# Binder trials against the Roadblock/LAMTOR2 domain-containing protein

The target is a Roadblock/LAMTOR2 domain-containing protein, and the chain below may be one domain of it. Domains of this family are small folds best known from dynein light chains and regulators of small GTPases.

Target sequence: MAQIDELIKEFSEQVEQILVTSIINLEDGTPMAGFTSDEDLDINIPVAYFSEVARRTLSALEASEMGEFQDMVMSTDQYYVLMRVIPGGSYVHFLAITTKGNWGIAKILMKKYAEKFAEALP

The binder is a small helical protein of 89 residues.

Starting binder sequence: SSNLTNAQLKAEVDKVRDKMKAVYLQVQGYKKAGPDAPGAKKKIEELREEMNRLGNEAYYLLDELYDRNAGDNPNVDIIAKLYKEAMRD

Co-folded model of the target and the binder:
């Protein structure tokens, strides 16, 4: 998994205003890789909670027959929280940036890396 | 869905990139003038707002190209870098 760690680090260097990012295994909610700009932040905490958000989103879309989960953006007064399902559907790319960042540019960077992450994941 | 061809979408991304480069160069010019230069802080804020508008425009164009599986676009890295450098204090 050294490749996935290199990819998440490379991705994080391109993203302005990043707080935290991770590749989350949707099956069990564990991080496959991650990065945070805040040395005091435990990546496992947001990963645990947002993995549940992603899994419940999958369930809601299935139950509502609304199609495949592709990505989402959540805005708070401090952050944009972004998620993108990695090709194959078993993992989600999680990212939080401050509201000083541009979520559109963040989304396109996540989209650029999606296939690369898919290739590096089991 | 867009009526533009892949080539037309790529050309539109090129235009947005060029606009972002022009905004980036203006930001860098005001940064070199320093925080004490008259109006520099306000002008940088206005240019950063424009950079955000351009970033959103680039997103919609590039997102469509990715959905069409139209290949990698080298402007993703260029646009991300221009945005990052313009926003860096």
């Amino acid at each position: 998994m050294a490749q996935i760690d290199e990819l998440i680090k490379e991705f994080s260097e391109q993203v302005e205003q990043i707080l935290v990012t991770s590749i989350i295994n949707l099956e069990d909610g564990t991080p496959m890789a991650g990065f945070t700009s805040d040395e005091d932040l435990d990546i496992n905490i947001p990963v645990a909670y947002f993995s549940e958000v992603a899994r419940r989103t999958l369930s809601a879309l299935e139950a509502s027959e609304m199609g495949e989960f592709q990505d989402m953006v959540m805005s708070t007064d401090q952050y944009y929280v972004l998620m993108r399902v990695i090709p194959g559907g078993s993992y989600v790319h999680f990212l939080a940036i401050t509201t000083k960042g541009n979520w559109g540019i963040a989304k396109i960077l996540m989209k650029k890396y999606a296939e690369k992450f898919a290739e590096a994941l089991p | 869905s867009s009526n533009l061809t892949n080539a037309q979408l790529k050309a539109e991304v090129d235009k947005v990139r060029d606009k972002m480069k022009a905004v980036y160069l203006q930001v860098q010019g005001y940064k070199k003038a320093g925080p004490d230069a008259p109006g520099a802080k306000k002008k940088i804020e206005e240019l950063r707002e424009e950079m955000n508008r351009l970033g959103n425009e680039a997103y919609y164009l590039l997102d469509e190209l990715y959905d069409r599986n139209a290949g990698d676009n080298p402007n993703v890295d260029i646009i991300a870098k221009l945005y990052k450098e313009a926003m860096r204090d």

All structures and binding effects described here were computed; none was measured in a laboratory.

The site was a strongly basic stretch of the target. Its lysines K107, K111 and K112 lay along a helix that also offered the nonpolar I105, I108 and L109. Beside it were the loop residues K100 and N102, and a patch formed by E13, Q14 and E16.

The starting binder was modelled with its second and third helices against this surface. On helix 2, N52 and N56 hydrogen-bonded to N102, Y59 sat against G104 and K107, L62 touched I108, and D63 and D67 formed salt bridges with K111. On helix 3, D77 paired with K112, A80 lay on L109, and Y83 reached the N102 loop. Each trial below altered the best design so far, called the current lead.

## 1. N56->F and I78->V

This pair of mutations, one on helix 2 and one on helix 3, was predicted to improve binding by a large margin, and the design became the current lead. In the starting design, N56 hydrogen-bonded to the target's N102. F56 gave up that bond and lay against N102, W103 and G104 instead. A likely reason is that a large aromatic side chain could cover nonpolar surface, W103 included, that asparagine could not. Position 78 had no lasting target contact before or after, so its share is unknown. The gain came despite the loss of V76's contact with I108 and of Y83's hydrogen bond to the backbone of K100.

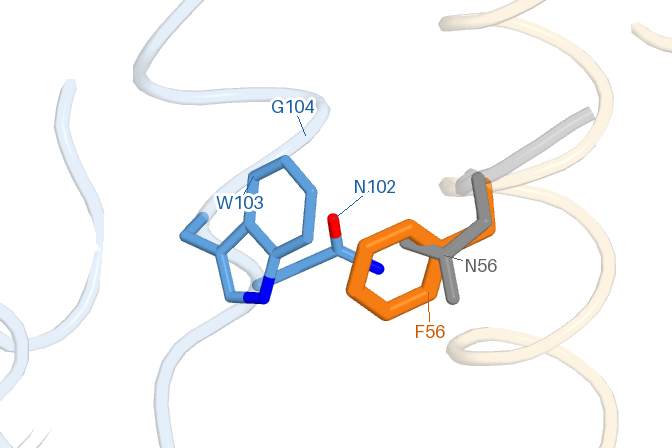
Close-up of N56->F, with the old side chain in gray, the new one in orange and target residues N102, W103 and G104 in blue. Here and below, any dashes link polar atoms that lie close in one sampled model; the discussion ignores those that don't recur across predictions.

## 2. N52->L and K84->N

Computed binding went down with these two mutations, and the current lead stayed in place. N52, on helix 2, had held the target's N102 through both its backbone and its side chain. L52 kept the backbone hydrogen bond, but its nonpolar side chain could only rest against N102. On helix 3, K84 had hydrogen-bonded to the backbone of E13; N84 bonded to the backbone of Q14 and touched E16. R88 gained a salt bridge with E16, while Y83 and M87 lost their contacts with that residue. The lost side-chain bond at position 52 may have mattered, but the two mutations were not separated.

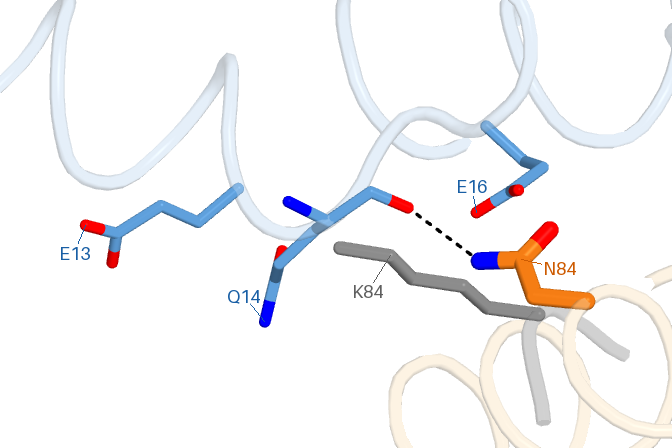
Close-up of K84->N, with target residues E13, Q14 and E16.

## 3. Y59->F, L62->E and D63->E

This helix 2 triple was predicted to be strongly deleterious, so it was not carried forward. F59 kept its contacts with W103, G104, K107 and I108 but lost the hydrogen bond to K107. E63 preserved the salt bridge with K111. E62 still touched I108, though now with a charged side chain where leucine had been, a poor chemical match for a nonpolar isoleucine and a plausible source of the harm. Nearby, Y66 lost I108 and K112, and D67 lost its salt bridge with K111. New contacts from V76, D77 and K84 did not make up the difference.

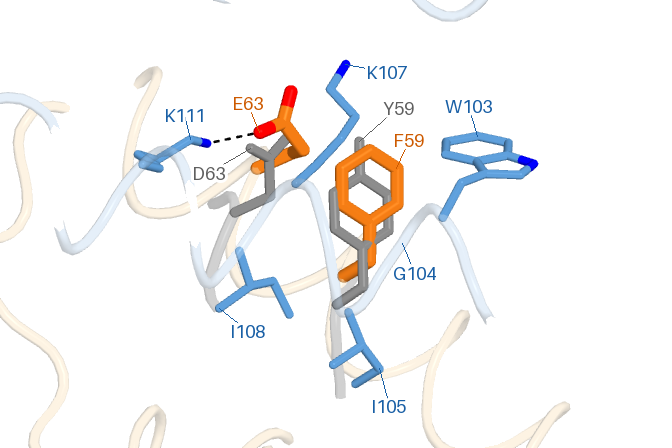
Close-up of Y59->F and D63->E, with target residues W103, G104, K107, I108 and K111 among those drawn.

## 4. F56->Y, Y59->Q and A80->M

These three mutations were predicted to be about neutral together, and the current lead was kept. Y56 retained the aromatic contacts with N102, W103 and G104 and added a hydrogen bond to the backbone of W103. Q59 kept only G104 and I108, giving up W103 and K107. On helix 3, M80 reached I105 and I108 as well as L109, which A80 had already touched. D63 picked up a salt bridge with K107, whereas D77 lost its hydrogen bond to Q14 and M87 its contact with E16. Gains and losses may simply have offset one another.

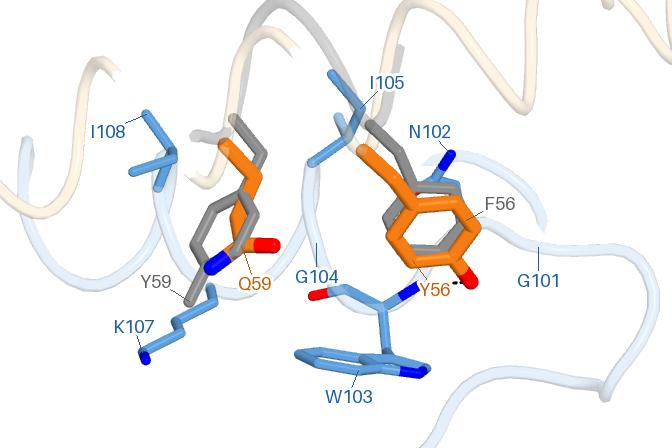
Close-up of F56->Y and Y59->Q, with target residues N102, W103, G104, K107 and I108 among those drawn.

## 5. N69->D and Y83->F

The pair was predicted to be beneficial, and the design replaced the current lead. On helix 3, Y83 had rested against E16, N102 and I105 while hydrogen-bonding to the backbone of N102. F83 lost that bond, kept the packing and also touched G101. One possible reason is that phenylalanine suited this partly nonpolar pocket without bringing a polar hydroxyl that had to be accommodated. N69, in the loop between the helices, had no lasting target contact, and neither did D69, so any contribution from it is not visible. V76 regained I108, and K84 now lay against E16.

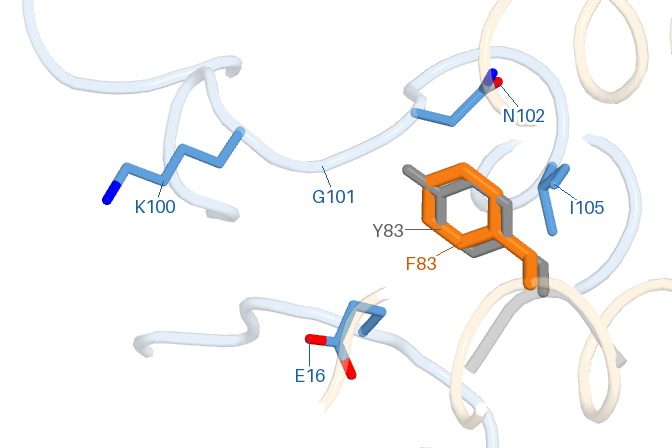
Close-up of Y83->F, with target residues E16, K100, G101, N102 and I105.

## 6. D63->W and V76->W

Two tryptophans, one on each binding helix, were predicted to impair binding severely, and the current lead stood. D63 had paired with K111 through a salt bridge. W63 lay over K107, I108 and K111 but had no charge to offer the lysines, which probably hurt. W76 spread from I108 onto K111 and K112, where V76 had touched I108 alone. Around them, Y66 lost K112, D67 lost its salt bridge with K111, and D77 lost its hydrogen bond to Q14. More aromatic contact did not mean better predicted binding here.

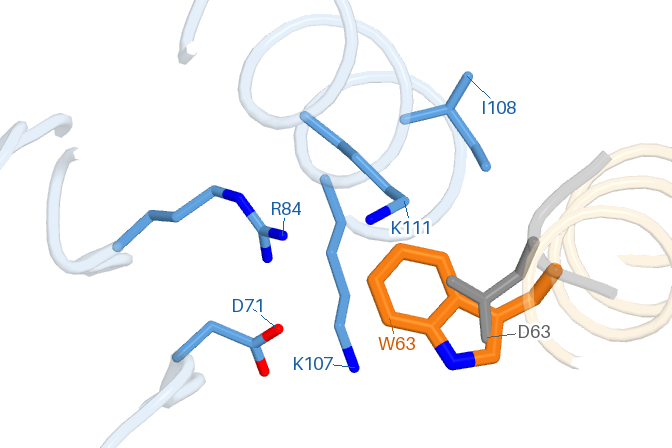
Close-up of D63->W, with target residues K107, I108 and K111 among those drawn.

## 7. D63->N and A80->Q

Much weaker binding was predicted for this combination, which was set aside. N63 is close to aspartate in size but uncharged, so the salt bridge with K111 became an ordinary hydrogen bond. Loss of that charge pairing is a reasonable suspect. On helix 3, Q80 gained contacts with Q14 and I105, kept L109 and hydrogen-bonded to the backbone of Q14, while D77 lost its own bond to Q14. The added contacts at position 80 therefore brought no overall benefit, although the trial cannot say which mutation did the damage.

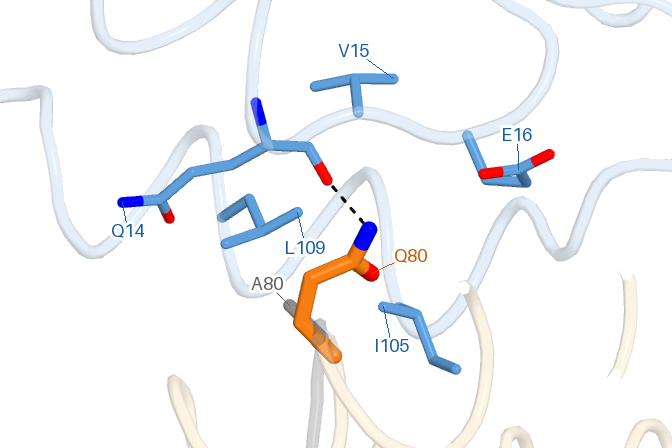
Close-up of A80->Q, with target residues Q14, V15, E16, I105 and L109.

## 8. N52->T and G55->D

This helix 2 pair was predicted to destabilize the complex by a wide margin, leaving the current lead unchanged. Before the change, N52 held N102 with backbone and side-chain hydrogen bonds, and G55 sat close by with only marginal contact to N102 and I105. The modelled placement of the new design was too uncertain for its contacts to be read. A larger, charged aspartate in place of glycine may have crowded this close approach, but that remains a guess, and the effect of T52 cannot be separated from it.

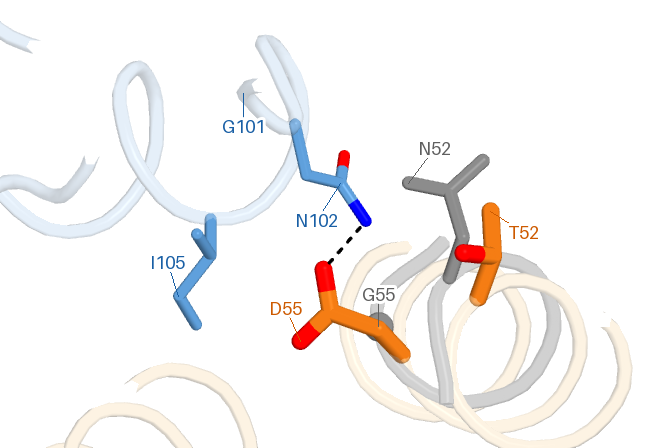
Close-up of N52->T and G55->D, with target residues G101, N102 and I105.

## 9. Y59->Q and K84->R

Computed binding stayed about the same, and the current lead was retained. As in trial 4, Q59 kept G104 and I108 but lost W103 and K107, and D63 again gained a salt bridge with K107. On helix 3, K84 had formed a salt bridge with E16. R84 still touched E16 and added Q14, hydrogen-bonding to its backbone, though the salt bridge was gone. Arginine preserved the positive charge beside the acidic E16, which may be why the swap was tolerated. D77's hydrogen bond to Q14 was also lost.

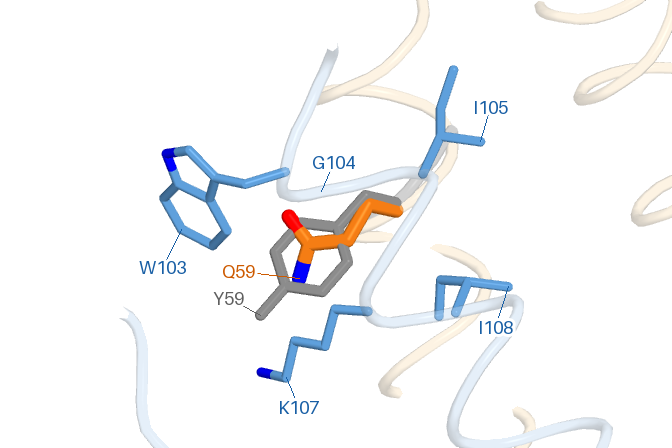
Close-up of Y59->Q, with target residues W103, G104, I105, K107 and I108.

## 10. N73->D, P74->E and E85->L

These helix 3 mutations were predicted to boost binding, and the design took over as the current lead. N73 had no lasting target contact, whereas D73 lay against K112. A negative charge near that lysine is a sensible explanation for some of the gain, though no salt bridge was modelled. E74 and L85 made no lasting contact with the target, like the residues they replaced, so any effect they had is not explained by the interface. V76 also came to touch L109.

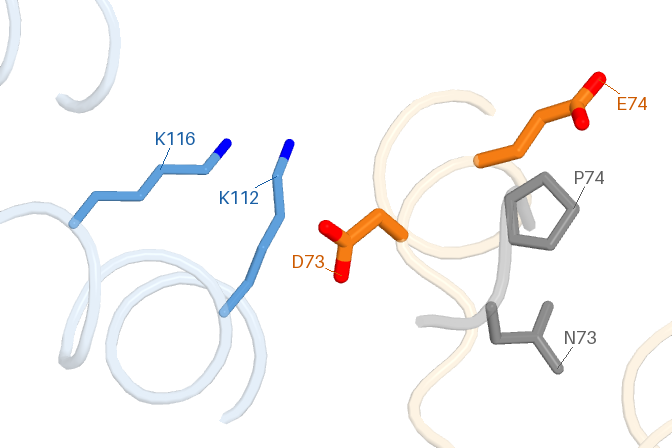
Close-up of N73->D and P74->E, with target residues K112 and K116.

## 11. F56->L and D73->Y

The two mutations were predicted to diminish binding, and the current lead held. L56 still met N102 and W103 but no longer reached G104, which fits its smaller, non-aromatic side chain. Y73 kept contact with K112 while giving up the negative charge of D73. Elsewhere, I79 gained I105 and Y66 lost K112. Either substitution could have contributed to the decline.

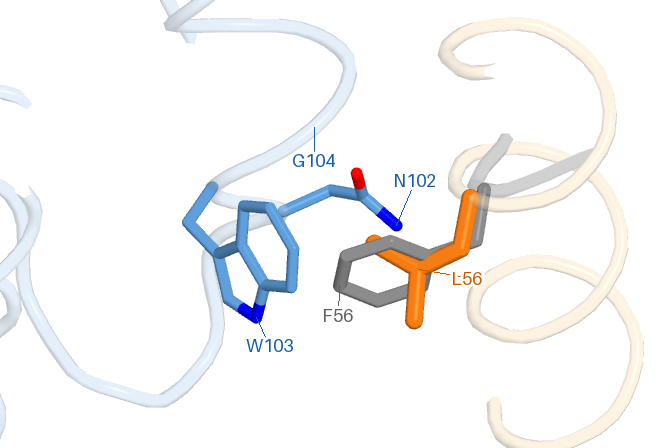
Close-up of F56->L, with target residues N102, W103 and G104.

## 12. F56->R, D63->Q and D77->S

A large loss of binding was predicted for this triple, and it went no further. R56 made only fleeting contact with N102 and W103, where F56 had been well packed. Q63 lost the salt bridge with K111 and only grazed I108. S77 kept a hydrogen bond to K112 but lost both the salt bridge with that lysine and the bond to Q14. Overall, the binder lost two acids and gained a positive charge against a lysine-rich surface, a likely mismatch.

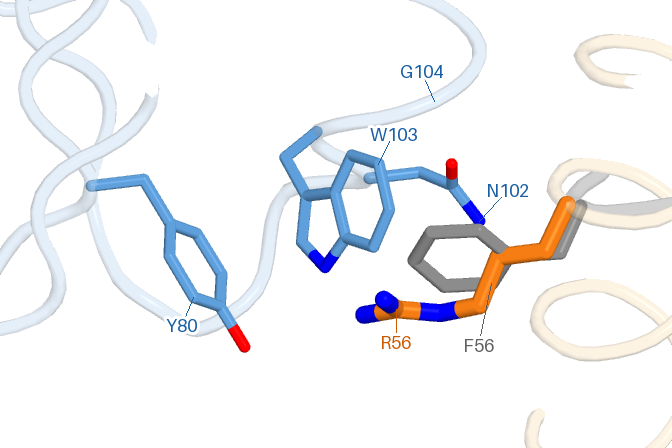
Close-up of F56->R, with target residues N102, W103 and G104 among those drawn.

## 13. Y59->N and Y66->T

Replacing these two helix 2 tyrosines was predicted to be highly deleterious, so the current lead remained. Y59 had touched W103, G104 and K107 and hydrogen-bonded to K107; N59 kept only G104. Y66 had covered I108, K111 and K112, but T66 retained only K111. Both new side chains are much smaller, and the lost coverage probably accounts for at least part of the drop. The trial does not show which position mattered more.

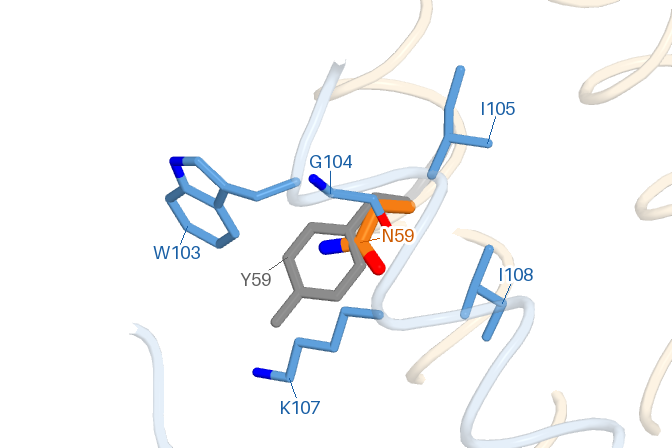
Close-up of Y59->N, with target residues W103, G104, I105, K107 and I108.

## 14. Q28->L and G71->S

Little change in binding was predicted, and the current lead was kept. Q28 is on helix 1 and G71 in the loop before helix 3. Neither position had lasting target contact before or after mutation, which agrees with the flat result. D73 lost K112 and V76 lost L109 in the new model, yet the prediction barely moved.

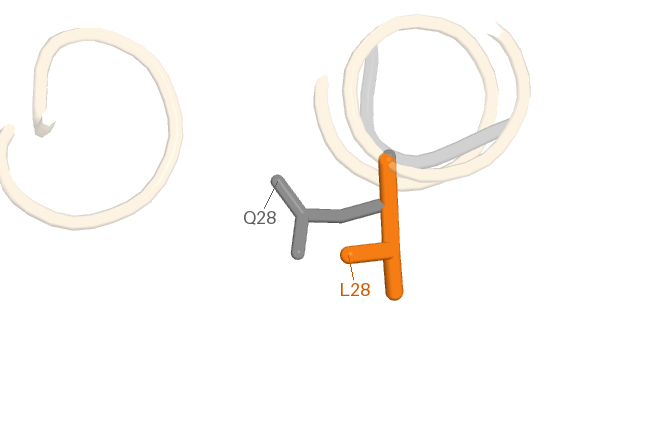
Close-up of Q28->L, with no target residue close enough to be drawn.

## 15. A37->S and G71->S

This pair of loop mutations was predicted to be neutral, and the current lead did not change. Neither A37 nor G71 had lasting contact with the target, and the serines made none. The only contact lost was V76's with L109. With both substitutions away from the interface, a minimal effect is unsurprising.

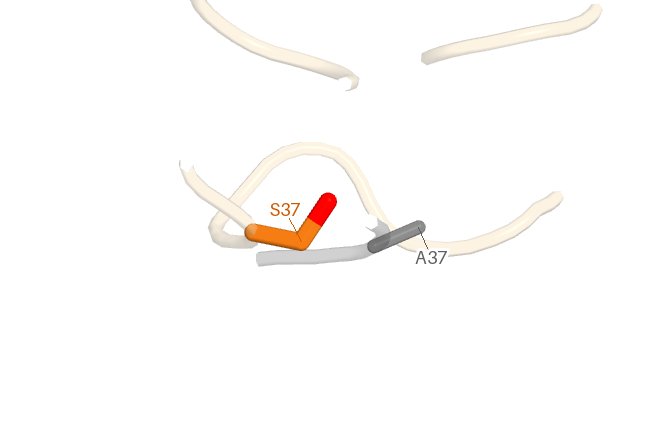
Close-up of A37->S, with no target residue close enough to be drawn.

## 16. F56->I, D67->E and F83->L

Computed binding went down for this triple, and the current lead stayed as it was. I56 kept W103 but lost N102 and G104. L83 kept N102 and I105 but lost E16 and G101. Both are smaller than phenylalanine and lack its aromatic ring, which may explain the narrower contact. E67 maintained the salt bridge with K111, so its effect is less clear. K84 also lost its packing against E16.

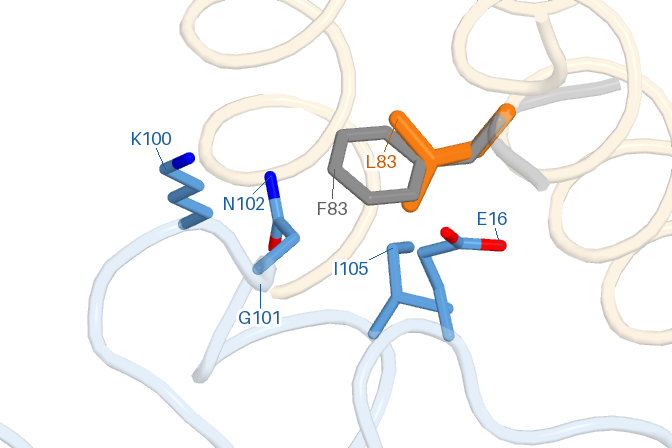
Close-up of F83->L, with target residues E16, K100, G101, N102 and I105.

## 17. N52->S and I79->M

The pair was predicted to impair binding, and the current lead was not replaced. S52 kept the backbone hydrogen bond to N102 but lost the one made by the asparagine side chain, a plausible cause of the decline. I79 had only slight contact with I105, and M79 had none that lasted. Its contribution cannot be ruled out.

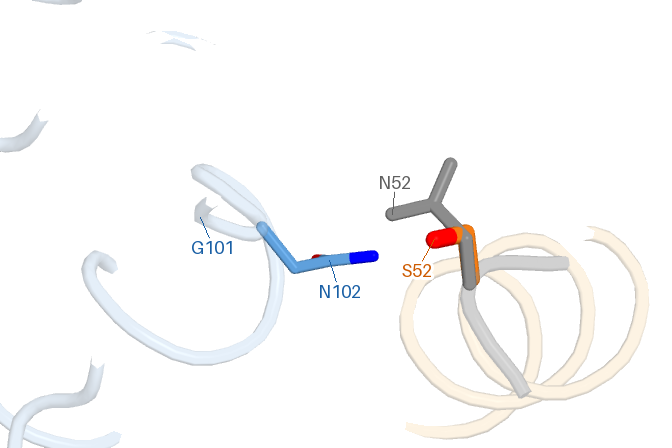
Close-up of N52->S, with target residues G101 and N102.

## The best design

The best design overall was the one from trial 10. It carried N56->F, N69->D, N73->D, P74->E, I78->V, Y83->F and E85->L, and its predicted binding was far better than that of the starting design.

Final binder sequence: SSNLTNAQLKAEVDKVRDKMKAVYLQVQGYKKAGPDAPGAKKKIEELREEMNRLGFEAYYLLDELYDRDAGDDENVDVIAKLFKLAMRD

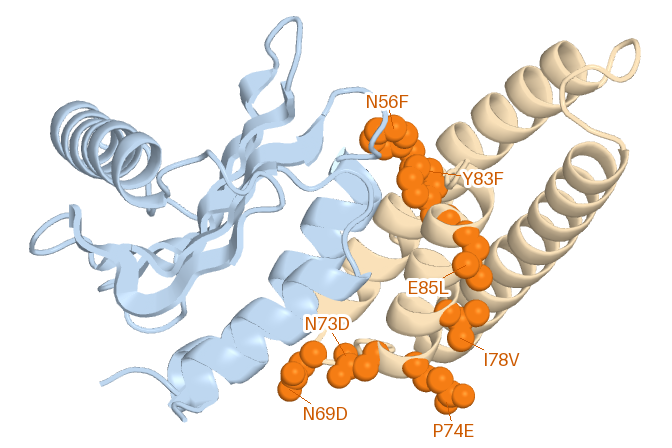
The whole final complex, with the target in pale blue, the binder in pale orange and the side chains that differ from the start as orange spheres.

## What this target wants from a binder

The predictions favored a binder that combined aromatic packing with well-placed acids. Every trial changed more than one residue, so these lessons are patterns rather than isolated effects.

At position 56, facing N102, W103 and G104, they favored an aromatic side chain. Phenylalanine appeared in the large early gain and tyrosine in a neutral trial, while leucine, isoleucine and arginine all appeared in losing ones. Position 83, near E16, N102 and I105, also favored phenylalanine. N52 looked worth keeping for its two hydrogen bonds to N102, since leucine, threonine and serine each came with a loss.

The lysines called for negative charge. D63 faced K111, and its replacement by tryptophan, asparagine or glutamine always accompanied a large loss. Glutamate kept the salt bridge, but its trial also placed an acid at position 62, so it remains unresolved. D77 opposite K112 also seemed worth preserving, and D73 near the same lysine may have helped. At position 84, beside E16, a positive charge was the safer choice.

Between these charges, L62 and V76 suited the nonpolar I108, and Y66 covered both I108 and its neighboring lysines. Position 59 was more forgiving: glutamine was tolerated twice, although phenylalanine and asparagine appeared in poor combinations. At position 80, methionine was tolerated, but glutamine came with a large loss.

The predictions advised against placing acids at positions 55 or 62, removing the acids that face lysines, or shrinking the aromatics at 56 and 83. Changes at 28, 37 and 71, away from the interface, made little difference.